Target, small ribosomal subunit protein uS15 from Chlorobaculum tepidum: MGLTKEHKTEIITKFGDSATDTGKAEVQVALFTRRITDLTGHLQQHPKDKHSRRGLLMLVGKRKRVLNYLKKVDIERYRKVLADLDLRK

Starting nanobody (VHH), numbered sequentially along its chain: QVQLVESGGGLVQSGDSLRLSCTASGRTFNIVLMGWYRQAPGKRRELVADILGKRIIHYADSVKGRFTISRDNTKDTVYLQMNSLKPEDTAVYYCNAYINSPARKYWGKGTQVTVSS

Modelled complex:
């Protein structure tokens, strides 16, 4: 059977306090990051898609604002989410 | 430049298991996402599973409960344990990775998985 883990665990469950905790800053950062990776891949195949490029820039800005908030209110949570998502400089 | 090299594909019978691996080499700083897609003949490439960061996992519905993805960040390697294989799992399996500096997705060459009845 190999590596048996609960396969139905959502991002929200892993980062949130419950399966439905979509308001937690770490959950928001993770969801933005997912969308950013998807949109980056899309733009590699469709480089002239200006609407998607604008959307990508907006998502990056939204994630930065949440990360800045987290950094201000709890530096250890900020550092941990960067490490967990491999977003360090 | 980043290169992704897959291994572990092959010919197996229905019900068997396979383990795929994919290792990234080159400028592999900040690998934010690694994962697996597959493409059967005449079909579109579809997501099988991926890992965002260290532990945020997503599976396609068709493989939930049968496949397990895992990642070893010390080796820049992603694994796909495929259990209870079915003929419809037959495809070329492609590794992908998203690297954040500079932001870009990379693809491997693919490894063939063939499941006979």
């Amino acid at each position: 059977m190999g590596l048996t883990k609960e396969h139905k665990t959502e991002i929200i469950t892993k980062f949130g306090d419950s399966a439905t905790d979509t308001g937690k800053a770490e959950v928001q950062v993770a969801l933005f990051t997912r969308r950013i990776t998807d949109l980056t891949g899309h733009l590699q195949q469709h480089p002239k898609d200006k609407h998607s490029r604008r959307g990508l820039l907006m998502l990056v800005g939204k994630r930065k604002r949440v990360l800045n908030y987290l950094k201000k209110v709890d530096i250890e949570r900020y550092r941990k989410v960067l490490a967990d998502l491999d977003l360090r400089k | 430049q980043v290169q992704l090299v897959e291994s572990g594909g092959g010919l197996v019978q229905s019900g068997d298991s396979l383990r795929l691996s994919c290792t990234a080499s080159g400028r592999t700083f900040n690998i934010v996402l690694m994962g697996w897609y597959r493409q059967a003949p005449g079909k579109r490439r579809e997501l099988v599973a991926d890992i965002l960061g260290k532990r945020i996992i997503h599976y396609a519905d068709s493989v939930k409960g049968r496949f397990t993805i895992s990642r070893d960040n010390t080796k820049d390697t992603v694994y796909l344990q495929m259990n209870s294989l079915k003929p419809e799992d037959t495809a070329v399996y492609y590794c992908n990775a998203y690297i954040n500096s500079p932001a870009r997705k990379y693809w491997g060459k693919g490894t063939q998985v063939t499941v006979s009845s």

The site spans several target helices and the C-terminal tail, D86 to K89. At the start, the binder's CDR1 lies along that tail, CDR2 meets target I11, F15, R34, D84 and L85, and CDR3 rests on target T37, T40, G41 and Q44. All structures and binding effects here are computed predictions, not experimental findings. Each trial makes its swaps in the parent, the best design so far.

## Trial 1: N30W+D50Y

N30W+D50Y is predicted to be strongly unfavorable for binding. In the parent, N30 in CDR1 hydrogen-bonds to the backbone of target D86 and R88, and D50 in CDR2 forms a salt bridge with target R34. The variant cannot be placed reliably. Bulky aromatics are probably poor substitutes for these polar anchors, though either swap could be responsible.

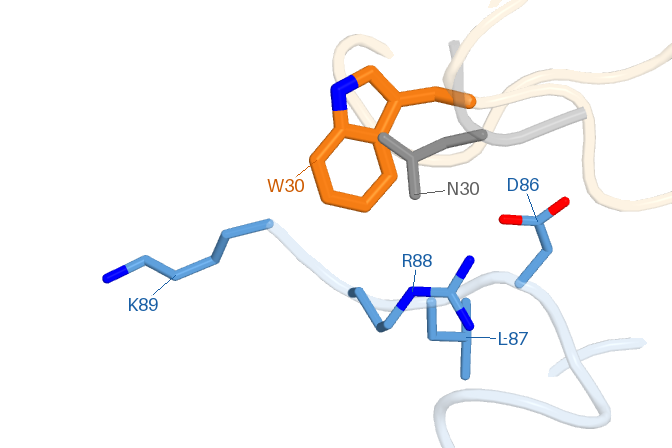
N30W near target D86 to K89, with the variant laid onto the parent's pose, the old side chain gray, the new one orange and target residues blue. Throughout, dashed lines are the polar contacts of just the one model drawn; a bond that most other predictions lack is treated as absent in the text.

## Trial 2: V32M

For the V32M variant, predicted binding deteriorates. Like valine, methionine touches target L87, but contacts shift around it. Binder L52 moves from target R34 to A30, N30 loses its bond to target D86, and I56 leaves target F15. The longer side chain may push the binder out of register.

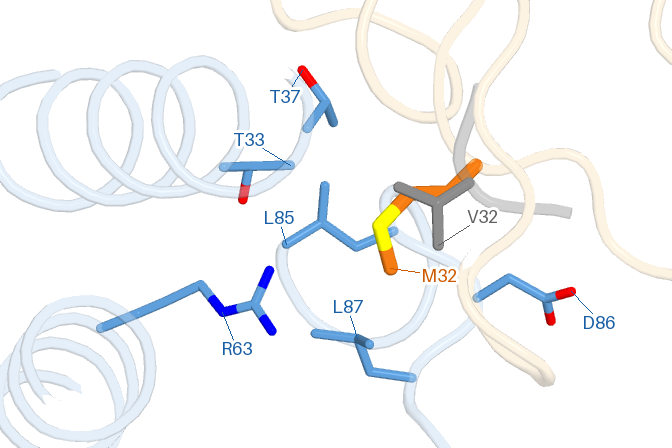
V32M beside target T33, T37 and L87.

## Trial 3: L33F+R104P

It seems that L33F+R104P, placed in the parent, is very unfavorable to modelled binding. L33 only grazes target R34 and T37, and R104 only grazes target T40 and Q44, yet the variant has no dependable pose. Such light contacts do not explain the loss, so altered loop shape is a possibility.

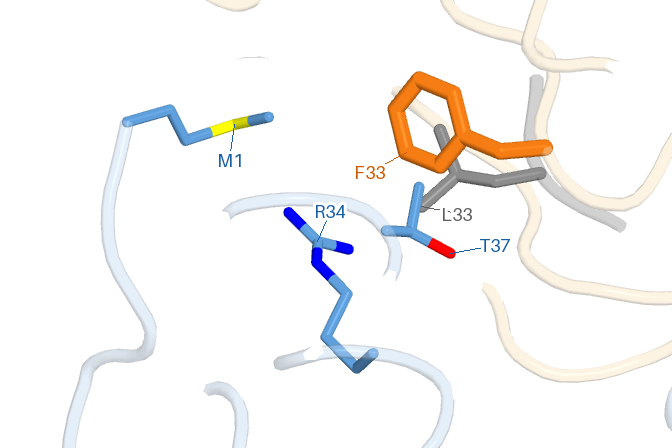
L33F near target R34 and T37.

## Trial 4: K105E

K105E is expected to be highly unfavorable for binding. The CDR3 lysine lies against target T37 and G41, with its backbone hydrogen-bonded to target Q44. With glutamate, the binding mode becomes uncertain. The new negative charge is probably repelled by nearby target D38.

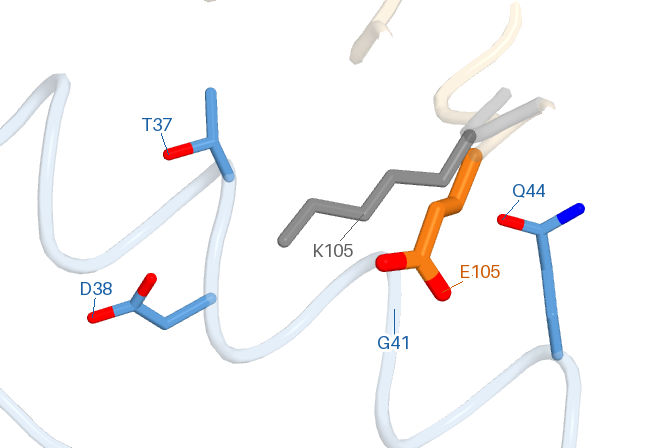
K105E with target T37, D38, G41 and Q44.

## Trial 5: N30W+I57H

With N30W+I57H, modelled binding weakens. W30 leans on target D86 and R88 but lacks asparagine's hydrogen bonds to their backbone. H57 brushes target E10, where isoleucine had no lasting contact, and binder K54 packs less against target D84. The missing hydrogen bonds are a plausible cause, although N30W is not tested alone.

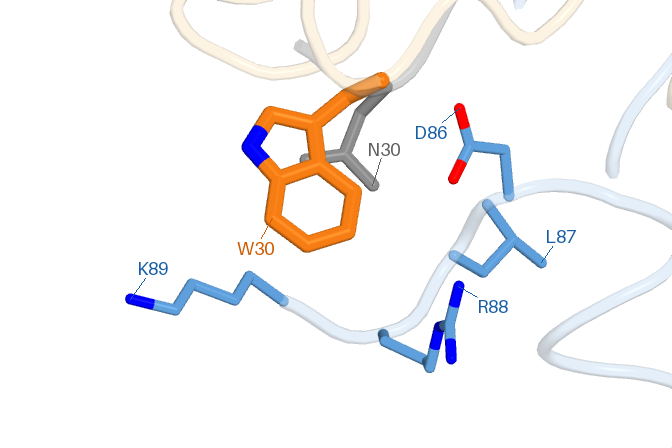
N30W against target D86, L87, R88 and K89.

## Trial 6: A103P

A103P appears inconsequential for predicted binding. Both residues only skim target T40, and a new contact between binder I56 and target K14 brings no clear benefit. This CDR3 position seems to tolerate proline's rigid backbone. The parent is kept.

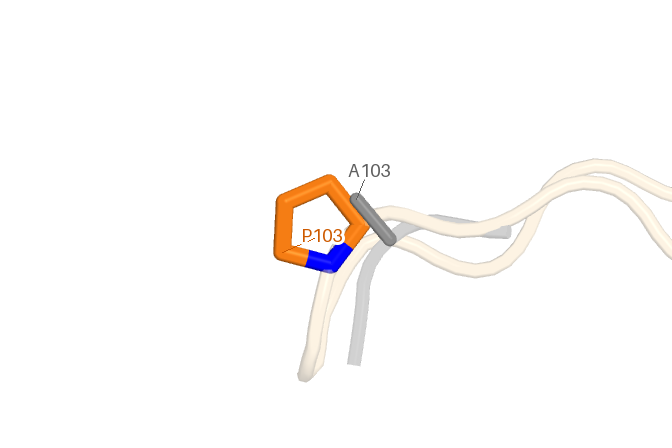
A103P, with no target residue close enough to be drawn.

## Trial 7: L33A

L33A is predicted to be severely unfavorable for binding. Leucine makes only glancing contact with target R34 and T37, but trimming it to a methyl group leaves no trustworthy pose. Its bulk may support the surrounding binder loops.

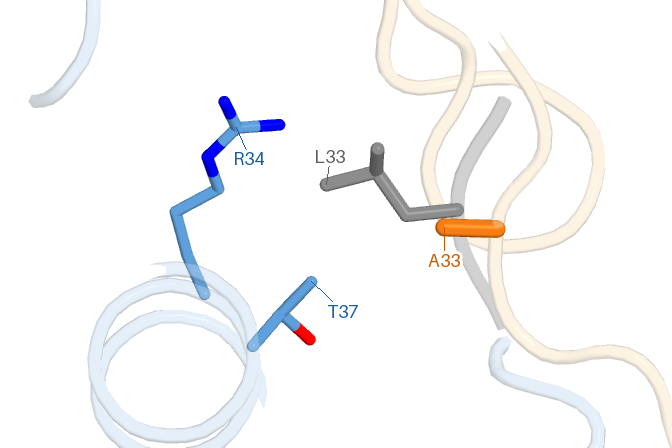
L33A near target R34 and T37.

## Trial 8: K54Y+I56V

For the K54Y+I56V variant, computed binding persists about unchanged. Y54 keeps the backbone-to-backbone hydrogen bond with target D84, while its packing moves to target D86, which it also hydrogen-bonds. V56 still covers target I11 and F15 and adds E10 and K14. Preserving the backbone bond and hydrophobic cover may be enough, but the extra contacts bring no net gain, and neither swap is kept.

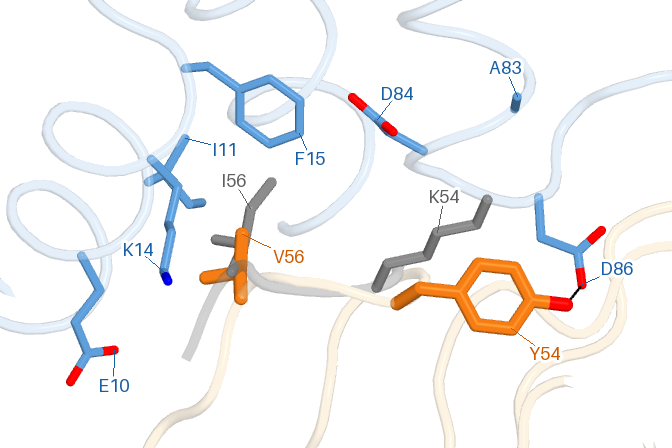
K54Y and I56V with target I11, F15, D84 and D86.

## Trial 9: I31W+L52H

It seems that I31W+L52H is very harmful to predicted binding. In the parent, I31 just reaches target D86, and L52 nestles against target R34 and L85. No convincing complex emerges for the variant. Polar histidine may suit leucine's niche poorly, or tryptophan may crowd the tail.

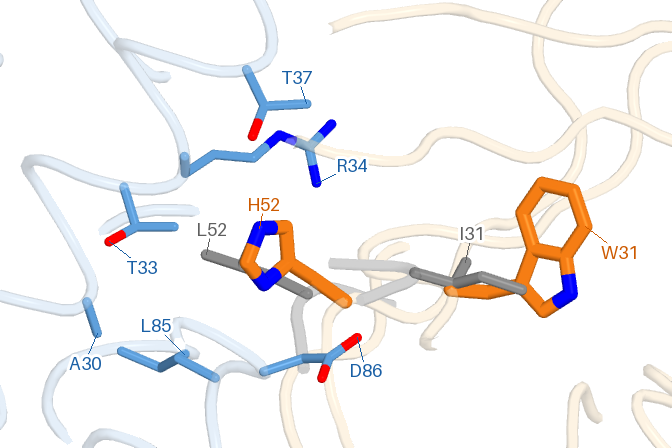
I31W and L52H with target R34, L85 and D86.

## Trial 10: L33T

L33T is computed to be strongly unfavorable for binding. Threonine is shorter and more polar than the leucine beside target R34 and T37, and the pose again becomes unreliable. Together with L33A, this suggests a need for leucine's hydrophobic bulk.

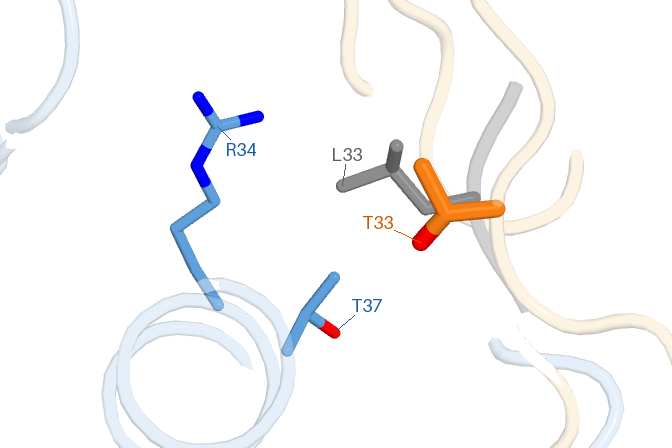
L33T beside target R34 and T37.

## Trial 11: V32L+Y59F

For the V32L+Y59F variant, predicted binding deteriorates sharply. V32 touches target L87, whereas Y59 in CDR2 has no consistent target contact. The variant yields no credible pose. Given V32M, extra length at position 32 is the likelier problem, though Y59F cannot be excluded.

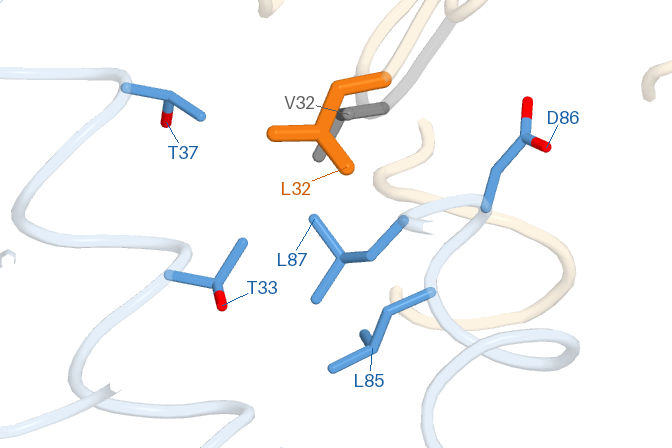
V32L among target T33, T37, L85 and L87.

## Trial 12: K105R

Placed in the parent, K105R seems favorable to modelled binding. Arginine retains lysine's contacts with target T37, G41 and Q44. It adds a salt bridge to target D38 and hydrogen bonds to both the side chain and backbone of target T37, while binder R104 settles against target Q44. The broad guanidinium group can serve several partners at once, which probably explains the gain. This variant becomes the parent.

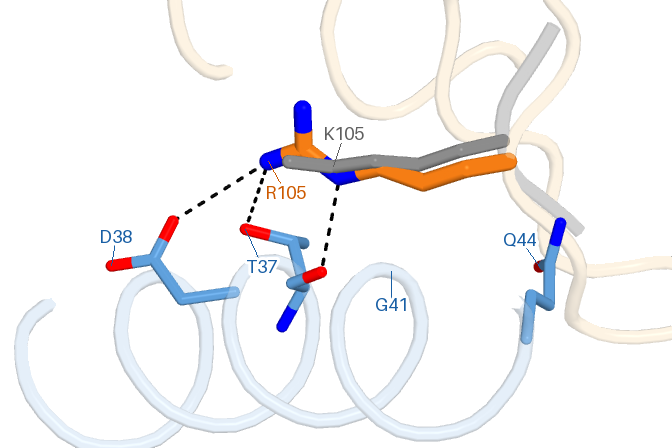
K105R with target T37, D38, G41 and Q44.

## Trial 13: V32Q

V32Q is predicted to be highly unfavorable for binding. In this parent, valine lightly touches target T33, T37 and L85 to L87. Glutamine gains a hydrogen bond to the backbone of target L85, but binder N30 loses both its bonds to the tail, and F29 leaves target K89. Again, a longer residue appears to displace CDR1.

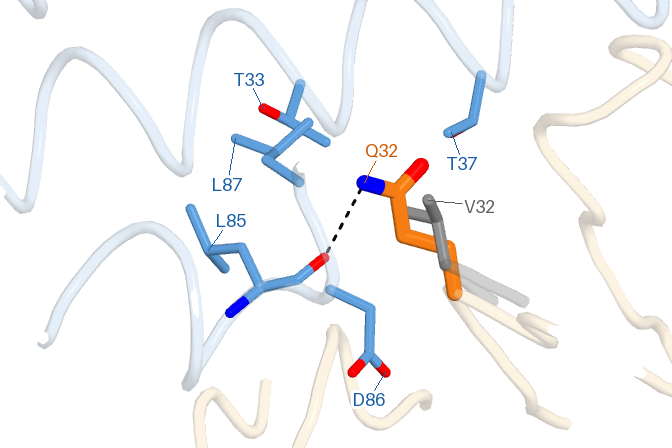
V32Q among target T33, T37, L85, D86 and L87.

## Trial 14: I31L+N100D

For the I31L+N100D variant, binding is expected to improve. N100 in CDR3 only brushes target L87, whereas D100 rests against it and forms a salt bridge with target R63. L31, like isoleucine, grazes target D86. Binder V32 and L33 sit more snugly on target L87 and T37, and K54 pairs with target D86, although N30 loses its bond there. The R63 salt bridge is an appealing explanation, but neither swap is isolated. Both carry forward.

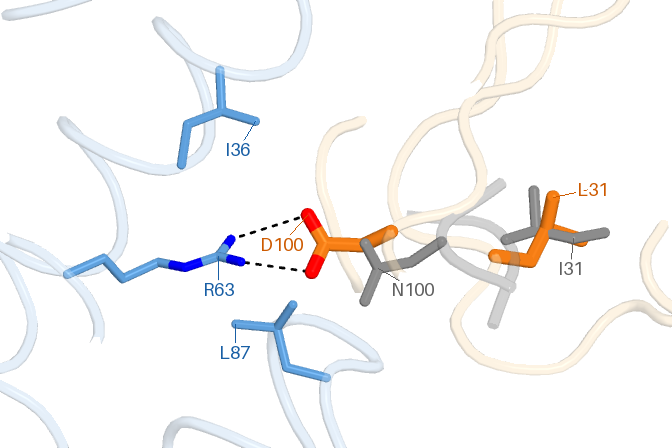
I31L and N100D with target I36, R63 and L87.

## Trial 15: V32K+K54R

V32K+K54R seems very unfavorable to predicted binding. The parent's V32 sits against target L87, and K54 engages target D84 and D86. The variant's placement is unresolved. Arginine conserves the charge at 54, so suspicion falls on the long, charged lysine in valine's small space, without proof.

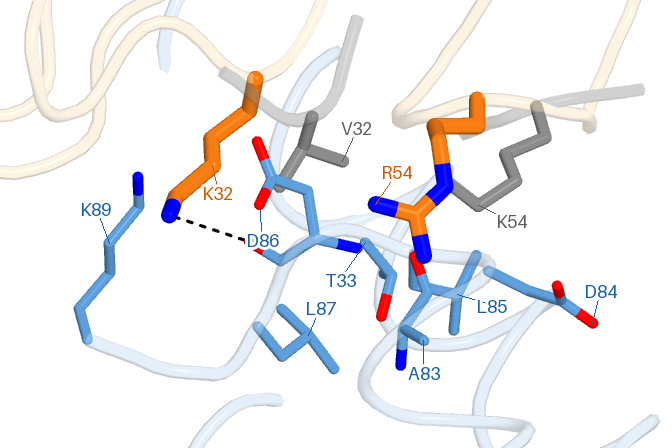
V32K and K54R with target D84, L85, D86 and L87.

## Trial 16: F29S+R55N

F29S+R55N is predicted to be neutral for binding. S29 gives up phenylalanine's contact with target K89. N55 only skims target K14, losing arginine's hydrogen bond to that backbone and its salt bridge to target D84, but also removing a positive charge near target K80. Binder N30 regains its bond to target D86 as K54 loses its salt bridge there. Gains and losses may cancel, and the parent stays.

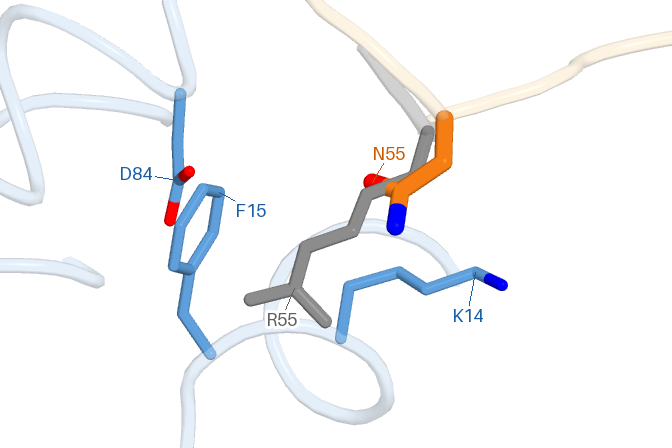
R55N near target K14, F15 and D84.

## Trial 17: L33F+Y59V

With L33F+Y59V, modelled binding deteriorates greatly. L33 now lies against target T37, but phenylalanine merely grazes target R34 and T37. Neither residue at 59 holds a target contact. Binder R105 loses a hydrogen bond to target T37, and R55 loses one to target K14. The ring may fit leucine's space badly, though Y59V could also disturb the binder.

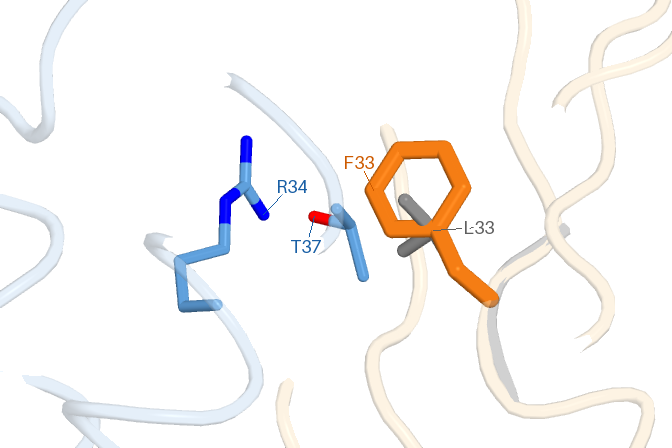
L33F beside target R34 and T37.

## Trial 18: R55N+P102A

It seems that R55N+P102A is favorable to predicted binding. N55 again trades arginine's bonds, and its like-charge encounter with target K80, for a light touch on target K14. Neither proline nor alanine at 102 has a steady partner. Binder K54 loses its salt bridge to target D86, but N30 and L31 gain hydrogen bonds to that residue, and N30 meets target L87. Keeping F29 or freeing the CDR3 backbone could explain the difference from trial 16. Both swaps are kept.

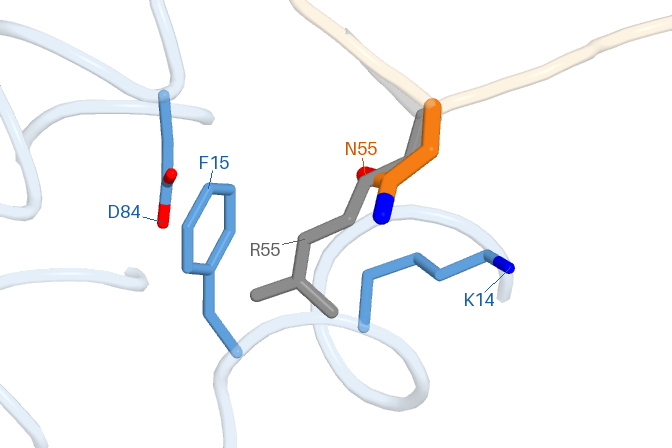
R55N with target K14, F15 and D84.

## Final design

The best design carries I31L+R55N+N100D+P102A+K105R. It is predicted to bind far better than the start, with a confidently modelled interface.

Final sequence: QVQLVESGGGLVQSGDSLRLSCTASGRTFNLVLMGWYRQAPGKRRELVADILGKNIIHYADSVKGRFTISRDNTKDTVYLQMNSLKPEDTAVYYCNAYIDSAARRYWGKGTQVTVSS

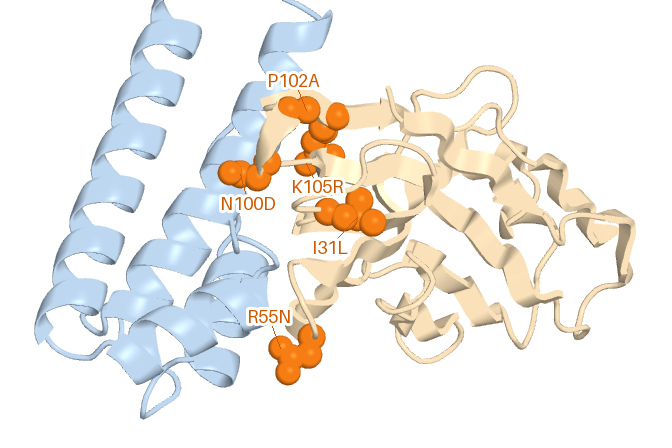
The final complex, with the target pale blue, the binder pale orange and side chains that differ from the start as orange spheres.

## What the target wants

The predictions favor a CDR1 that follows the target's tail closely, with N30 hydrogen-bonding to the backbone of D86 and R88, compact V32 against L87, and leucine at 33 against T37. Longer residues at 32 and smaller ones at 33 fare badly, as do both variants containing F33.

Elsewhere, the favored design matches charges: binder R105 with target D38, D100 with target R63, and D50 with target R34. Of these, only the arginine's benefit is isolated, and an acid at 105 should be avoided.

Nonpolar surfaces complete the interface, with binder L52 on target L85, an aliphatic residue at 56 over target I11 and F15, and Y98 on target T37 and T40. Binder H58 hydrogen-bonds to target H7 and E10, and the backbone at 54 bonds to target D84. Positions 54, 55 and 103 appear more forgiving. Overall, the predictions favor added polar contacts that leave CDR1's grip on the tail in place.